Mutating a minibinder against Csm2

Our target is the CRISPR type III A-associated protein Csm2 from Staphylothermus: MSYKYHRDILVNTYLDIVKNKNYDLILQNIAKYGKNYIKDTSKTAYRKIHSILTSILDKLLSNPGDREKYIADLVESTILIRYQAERKQLNWNLSKELVGILETFLKQIRNLDAESLRVHVRTIKMIIDSILAFYYNQFK

We start from this minibinder: MRKYTKKELVEDAEFVEIQLLMYIERNPGLSLEELEKAIKEDYDMYRNNYKGNKLADKIADEFEKGLIEYVRSR

A model of the two together, with the target as the first chain:
Amino acid sequence: MSYKYHRDILVNTYLDIVKNKNYDLILQNIAKYGKNYIKDTSKTAYRKIHSILTSILDKLLSNPGDREKYIADLVESTILIRYQAERKQLNWNLSKELVGILETFLKQIRNLDAESLRVHVRTIKMIIDSILAFYYNQFK
Amino acid sequence: MRKYTKKELVEDAEFVEIQLLMYIERNPGLSLEELEKAIKEDYDMYRNNYKGNKLADKIADEFEKGLIEYVRSR
Repeated sequence: MSYKYHRDILVNTYLDIVKNKNYDLILQNIAKYGKNYIKDTSKTAYRKIHSILTSILDKLLSNPGDREKYIADLVESTILIRYQAERKQLNWNLSKELVGILETFLKQIRNLDAESLRVHVRTIKMIIDSILAFYYNQFK
Repeated sequence: MRKYTKKELVEDAEFVEIQLLMYIERNPGLSLEELEKAIKEDYDMYRNNYKGNKLADKIADEFEKGLIEYVRSR
């Protein structure tokens, strides 16, 4: 049975990496499609989302046994992302895919062993860090 | 609502097309019905993002039609 892919490039990047550990895919996909994702995106809005997500993800890395504590924070971050998109501060494709990644992670978060949880968290961080790093001077 | 150039609207519609073409290639077992549904859904999201823009509606219609014709002819 063939692997079923999502229509979303960043969501697929996340899923491929958590499965195959092919981290070079981040550099390839961010370099190729990143301009499409940061189009009409406020640097201030993106940095706010990045900071909130990084804080939650860093706490999860430090405290994997306490993952239940952070589920509500992750859900709240998806709400903030949707809000910023409605305000036209985040690109609609970027907001859709960030929410897609986070919702996919949330469906699995309770059932991942500690090593797998670390891989998921590291991968999400690398994606959001890469967008900021590669396109820092190209945001709106 | 800020005004968008034709170039900006086409570039965004092309990005939707790229995502759909990759989806189609990576999922060769999808039925024609599933493919047409995915195409419509994604261009409806595009239309919603550019709600009220008649040029965007025309661009979405052209891209959606072209991609539906493509999947039907395979």

Every structure here is computed rather than measured, and every effect comes from comparing predicted interfaces.

We begin with E8→D + V16→I, after which the binder is predicted to show a large loss in affinity relative to the template, our best design so far. Binder E8 lies against target K39 and makes a backbone hydrogen bond with it, while V16 rests on target W92. The mutant has no reliable bound pose. Aspartate may be too short, or isoleucine too bulky, but we cannot tell which.

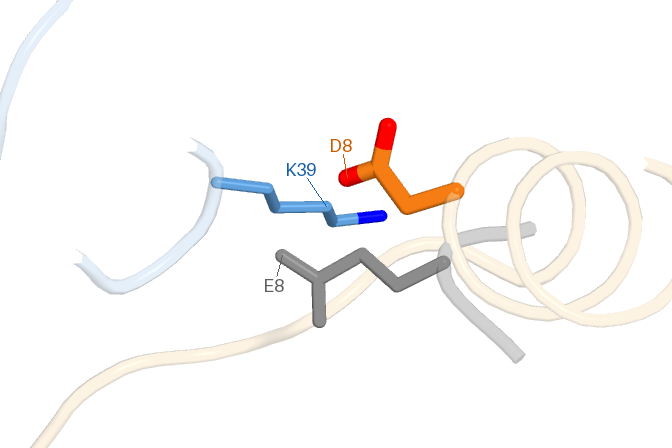
E8→D beside target K39, with the old side chain in gray, the new one in orange and target residues in blue. The close-ups each come from a single predicted structure, whose polar contacts are dashed; the discussion ignores those that don't recur across predictions.

Applied to this binder, Q19→K + I59→V is predicted to be beneficial. In the first helix, Q19 simply leans on target I9. Lysine keeps that contact and adds a hydrogen bond to target N93 and a salt bridge to E97. The gain comes despite the like charge of target K96 nearby and the loss of contacts from binder Y23, R26 and N27 to target Y5. Position 59, in the third helix, makes no lasting contact either way, so lysine is the likelier cause, though it is not tested alone. This becomes the template.

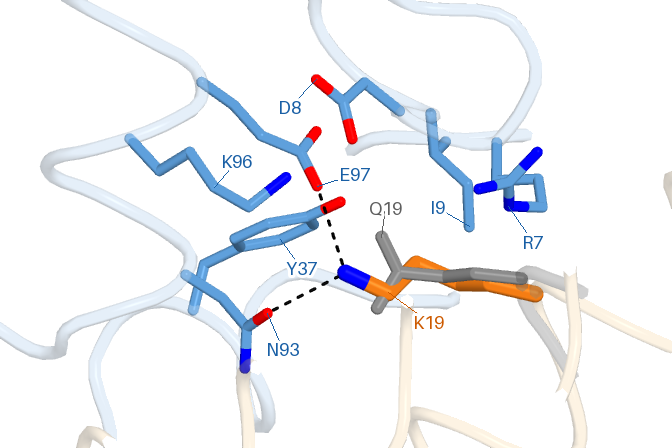
Q19→K among target residues including I9, N93, K96 and E97.

With E41→D + D42→P in place, predicted binding falls steeply. Both original acids, in the binder's second helix, form salt bridges with target R7. One is now shorter, and the other gives way to an uncharged residue that tends to break helices. Either change could explain why no convincing complex emerges.

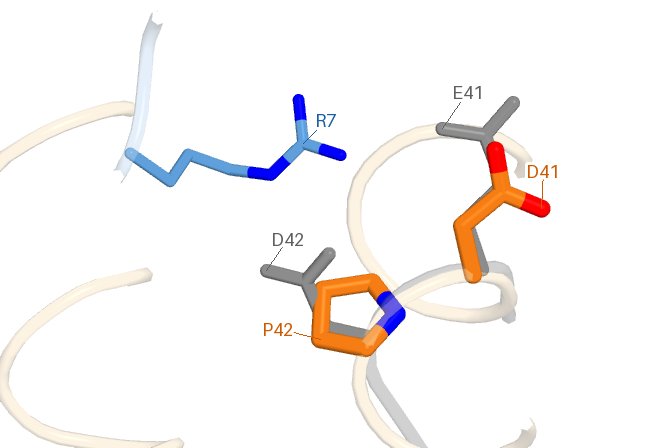
E41→D + D42→P near target R7, with the mutant laid onto the template's pose.

In silico, K7→Q should leave affinity about where it is. This position in the binder's first helix has no stable contact with the target as lysine or as glutamine, so its charge seems to matter little. We keep the template.

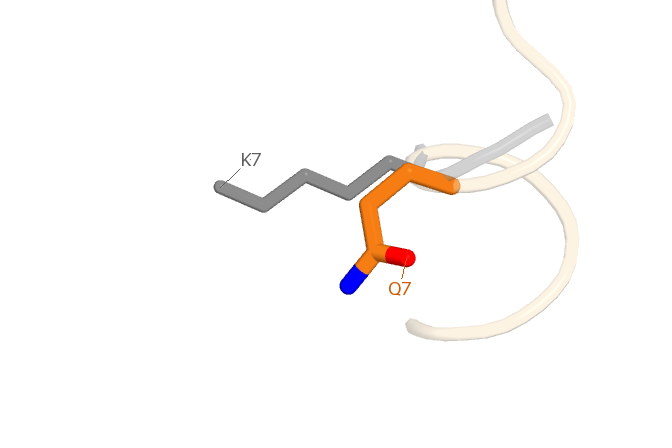
K7→Q, with no target residue close enough to draw.

Once M22→Q + D42→N is in the sequence, predicted affinity is much lower, and the binder has no dependable pose. In the template, M22 sits against target I9 and Y33, and D42 pairs with target R7. The mutant makes the first position polar and removes the charge from the second, and this comparison alone cannot separate the two.

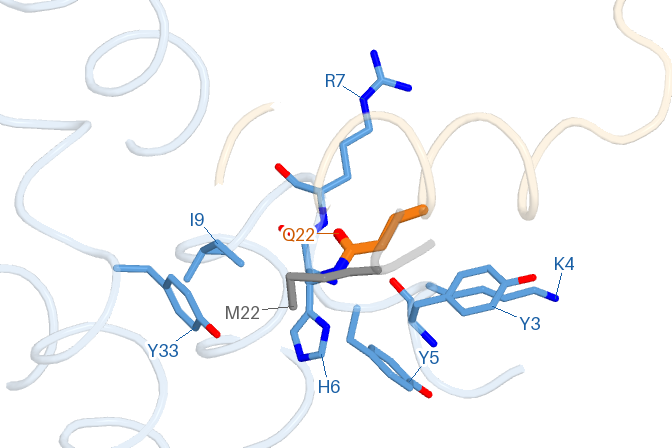
M22→Q among target residues including R7, I9 and Y33.

After F15→W + M22→I, we expect a large loss in affinity. Binder F15 nestles among target I9, Y33, N36, Y37 and N93, where tryptophan may not fit. Next to it, a branched isoleucine may not follow methionine's path to I9 and Y33. With no trustworthy pose, both ideas remain inferences.

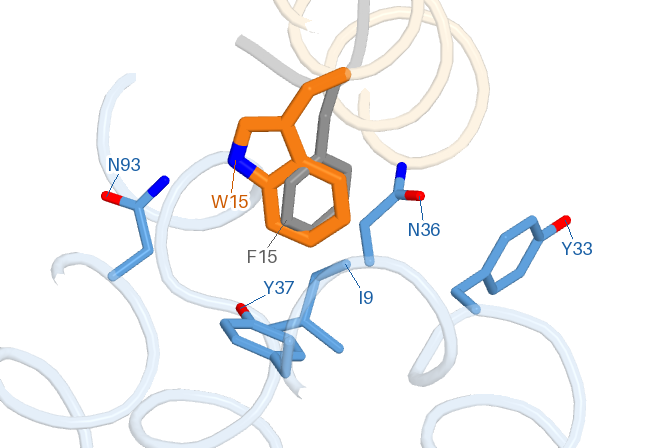
F15→W amid target I9, Y33, N36, Y37 and N93.

Applied by itself, M22→Q is predicted to help binding. Where methionine only lay against target I9 and Y33, glutamine, of similar length, makes a hydrogen bond to Y33. A polar partner apparently suits that tyrosine. Notice that this also points to D42→N as the damaging half of the earlier pair, presumably because target R7 needs the negative charge. We carry Q22 forward.

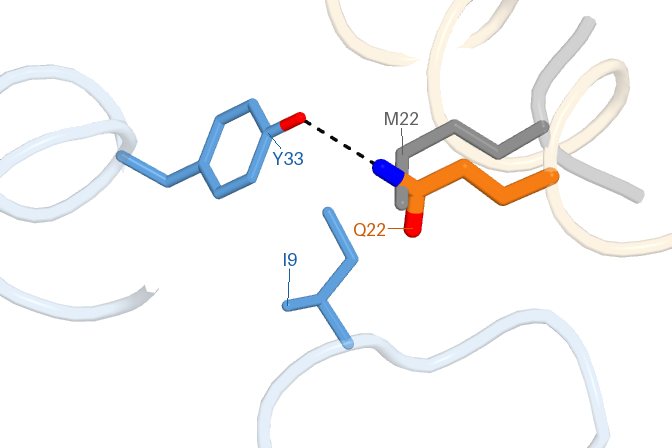
M22→Q beside target I9 and Y33.

With K7→Q + L20→I in place, modelled binding rises. Binder position 7 still has no lasting contact, and position 20 only grazes target R7, before and after. What changes is elsewhere: binder K19 now lies against target R7, and binder R26 against target N12. K7→Q was neutral on an earlier template, so isoleucine may be adjusting how the helix sits, but the mutated residues' own contacts do not explain the gain. Both mutations join the template.

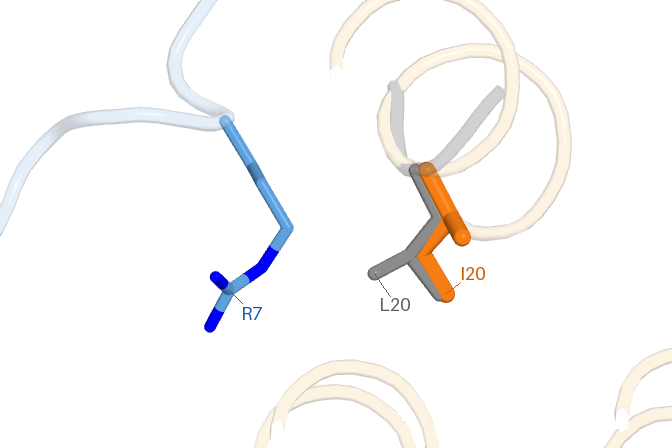
L20→I near target R7.

In silico, K19→D should lower affinity sharply, and here we have a single mutation to interpret. Lysine runs along target R7 and I9, hydrogen bonds to N93 and pairs with E97. Aspartate is much shorter and carries the same charge as E97, which plausibly explains why the binder no longer settles into a clear pose.

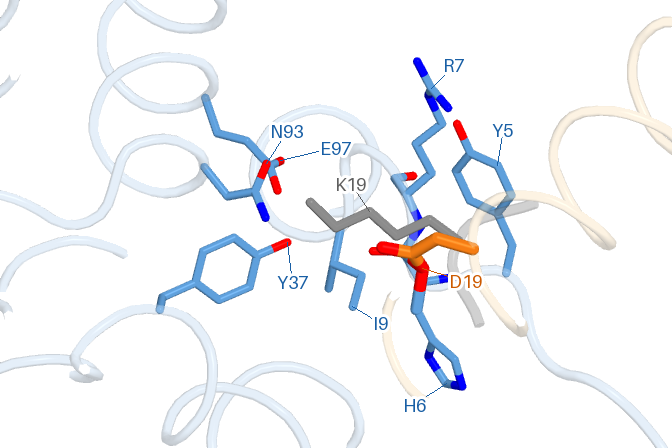
K19→D among target residues including R7, I9, N93 and E97.

Once R2→E + A38→S is in the sequence, expected affinity is far lower. R2, in the binder's opening loop, forms a salt bridge with target D40, and glutamate would turn that attraction into repulsion. A38, in the second helix, touches target R7, and serine makes that spot more polar. The charge reversal is the obvious suspect, but it is not isolated, and there is no reliable pose to inspect.

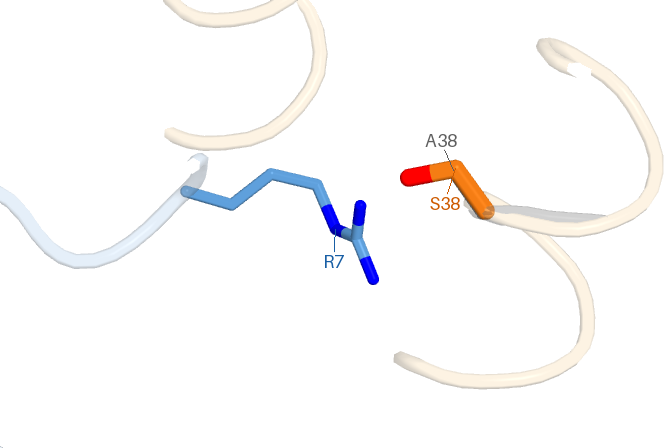
A38→S near target R7, with the mutant laid onto the template's pose.

After N49→H, the binder is predicted to be roughly on a par with the template. Asparagine in the second helix rests on target W92, and histidine does the same. The ring seems to add nothing useful, so N49 stays.

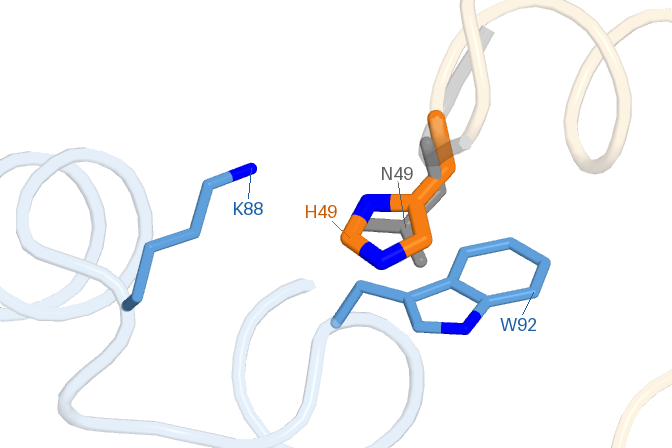
N49→H beside target K88 and W92.

Applied to the template, I20→A + R26→K is predicted to be strongly detrimental. This time we can see what goes missing. Binder R26 lies against target N12 and forms a salt bridge with D16, whereas lysine only brushes D16. Alanine gives up isoleucine's slight contact with target R7, and binder K19 loses its contact there too. Arginine's reach and broad charged tip may matter beyond its charge, though the smaller residue at 20 could share the blame.

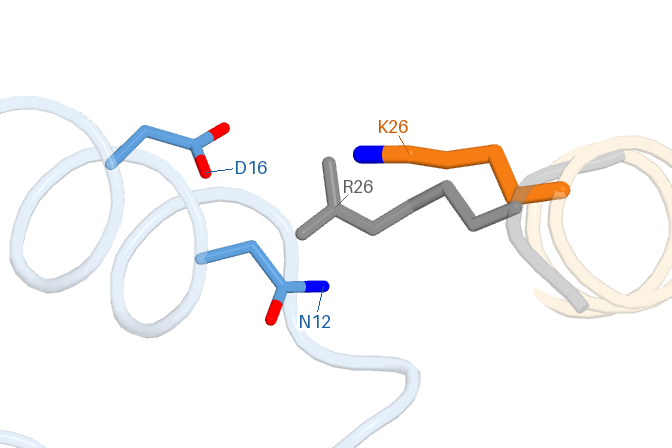
R26→K near target N12 and D16.

With E8→Y + K19→L in place, predicted binding drops a long way, and no credible pose remains. Leucine could still cover target I9, but it cannot supply lysine's bonds to N93 and E97. Tyrosine, meanwhile, puts a bulky neutral ring where an acid met target K39. Either loss might be enough.

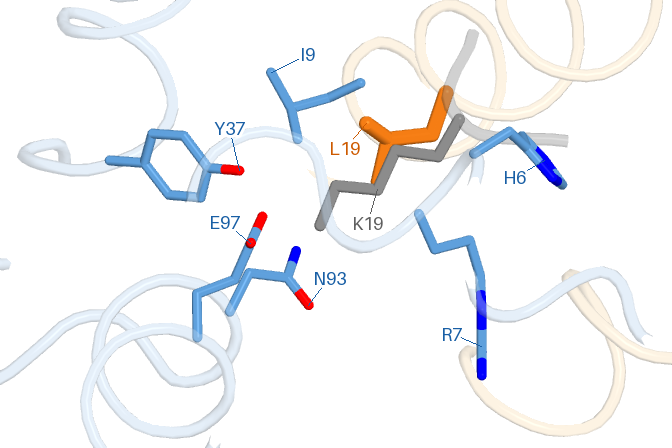
K19→L among target residues including I9, N93 and E97.

In silico, F15→L + Y23→Q should greatly weaken binding. The binder gives up two rings, that of F15 in the hollow by target Y33 and Y37, and that of Y23 against target H6 and R7. The smaller replacements probably cover those surfaces less well, although the pose is too uncertain to show it.

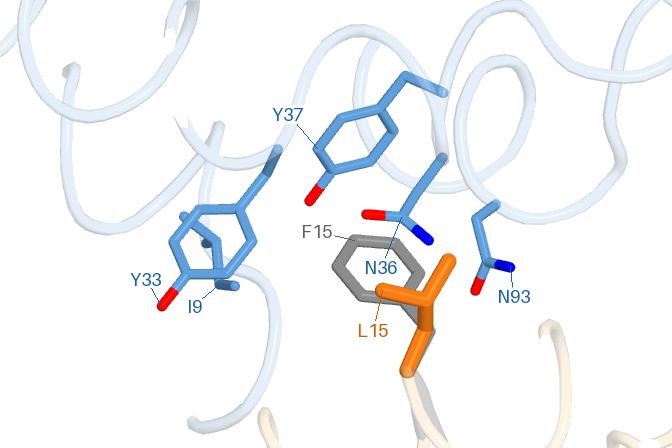
F15→L amid target I9, Y33, N36, Y37 and N93, with the mutant laid onto the template's pose.

Once D12→T + Y23→E is in the sequence, computed affinity is much lower. Binder D12 lies on target W92 and hydrogen bonds to both W92 and N93, which threonine's lone hydroxyl may not manage. Glutamate at 23 might seem a good match for target R7, but it sacrifices the ring that lies against H6 and R7. The mutant finds no firm pose, and the cause could be either mutation.

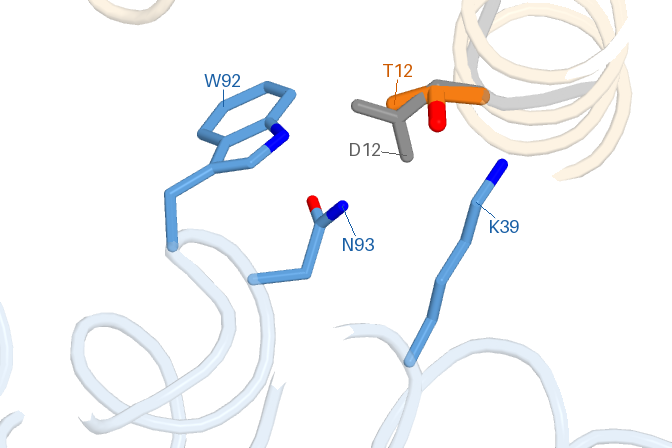
D12→T near target K39, W92 and N93, with the mutant laid onto the template's pose.

After F15→Y + Y23→W, the binder is predicted to suffer a large loss in affinity. Both positions stay aromatic, yet there is no convincing complex. An extra hydroxyl may be unwelcome in the hollow by target Y33 and Y37, or tryptophan may be too large beside target H6 and R7. Being aromatic is apparently not enough for at least one of these positions.

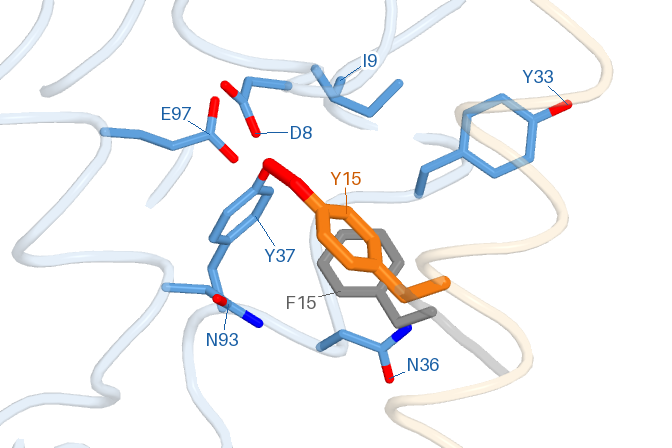
F15→Y among target residues including I9, Y33, Y37 and N93.

Our best design therefore carries K7→Q + Q19→K + L20→I + M22→Q + I59→V. It has a confidently modelled interface and is predicted to bind far better than the starting design.

Here is its sequence: MRKYTKQELVEDAEFVEIKILQYIERNPGLSLEELEKAIKEDYDMYRNNYKGNKLADKVADEFEKGLIEYVRSR

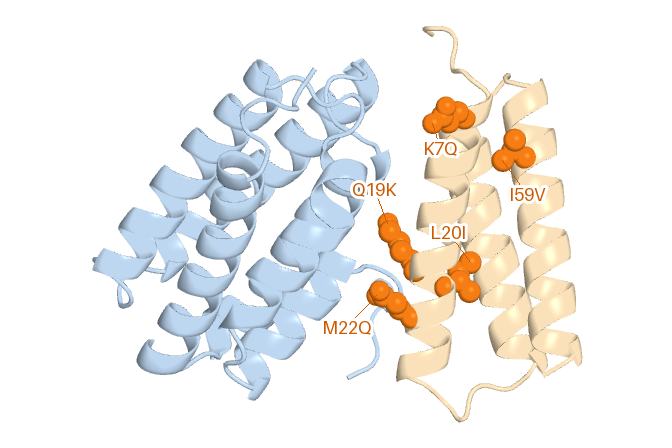
The final complex, with the target in pale blue, the binder in pale orange and side chains that differ from the start as orange spheres.

So what does this target want? The predictions favor a first helix that sets phenylalanine at 15 among target I9, Y33, N36, Y37 and N93, with I18 against Y33 and tyrosine at 23 against H6 and R7. Around these, they favor a long positive side chain at 19 for target E97 and N93, glutamine at 22 to hydrogen bond with Y33, and arginine at 26 for D16. Binder D12, V16, Y46 and N49 cover target W92, and isoleucine at 20 may help indirectly. The acids at 41 and 42 hold target R7, while binder R2 meets target D40 and binder E8 meets target K39.

The clearest things to avoid, by these predictions, are an acid at 19 and loss of the charge at 42. Replacing F15 or Y23, reversing the charge at 2, and altering 8, 12 or 26 all look risky, though we see those changes only in pairs. Positions 7 and 49 appear to tolerate the substitutions tried.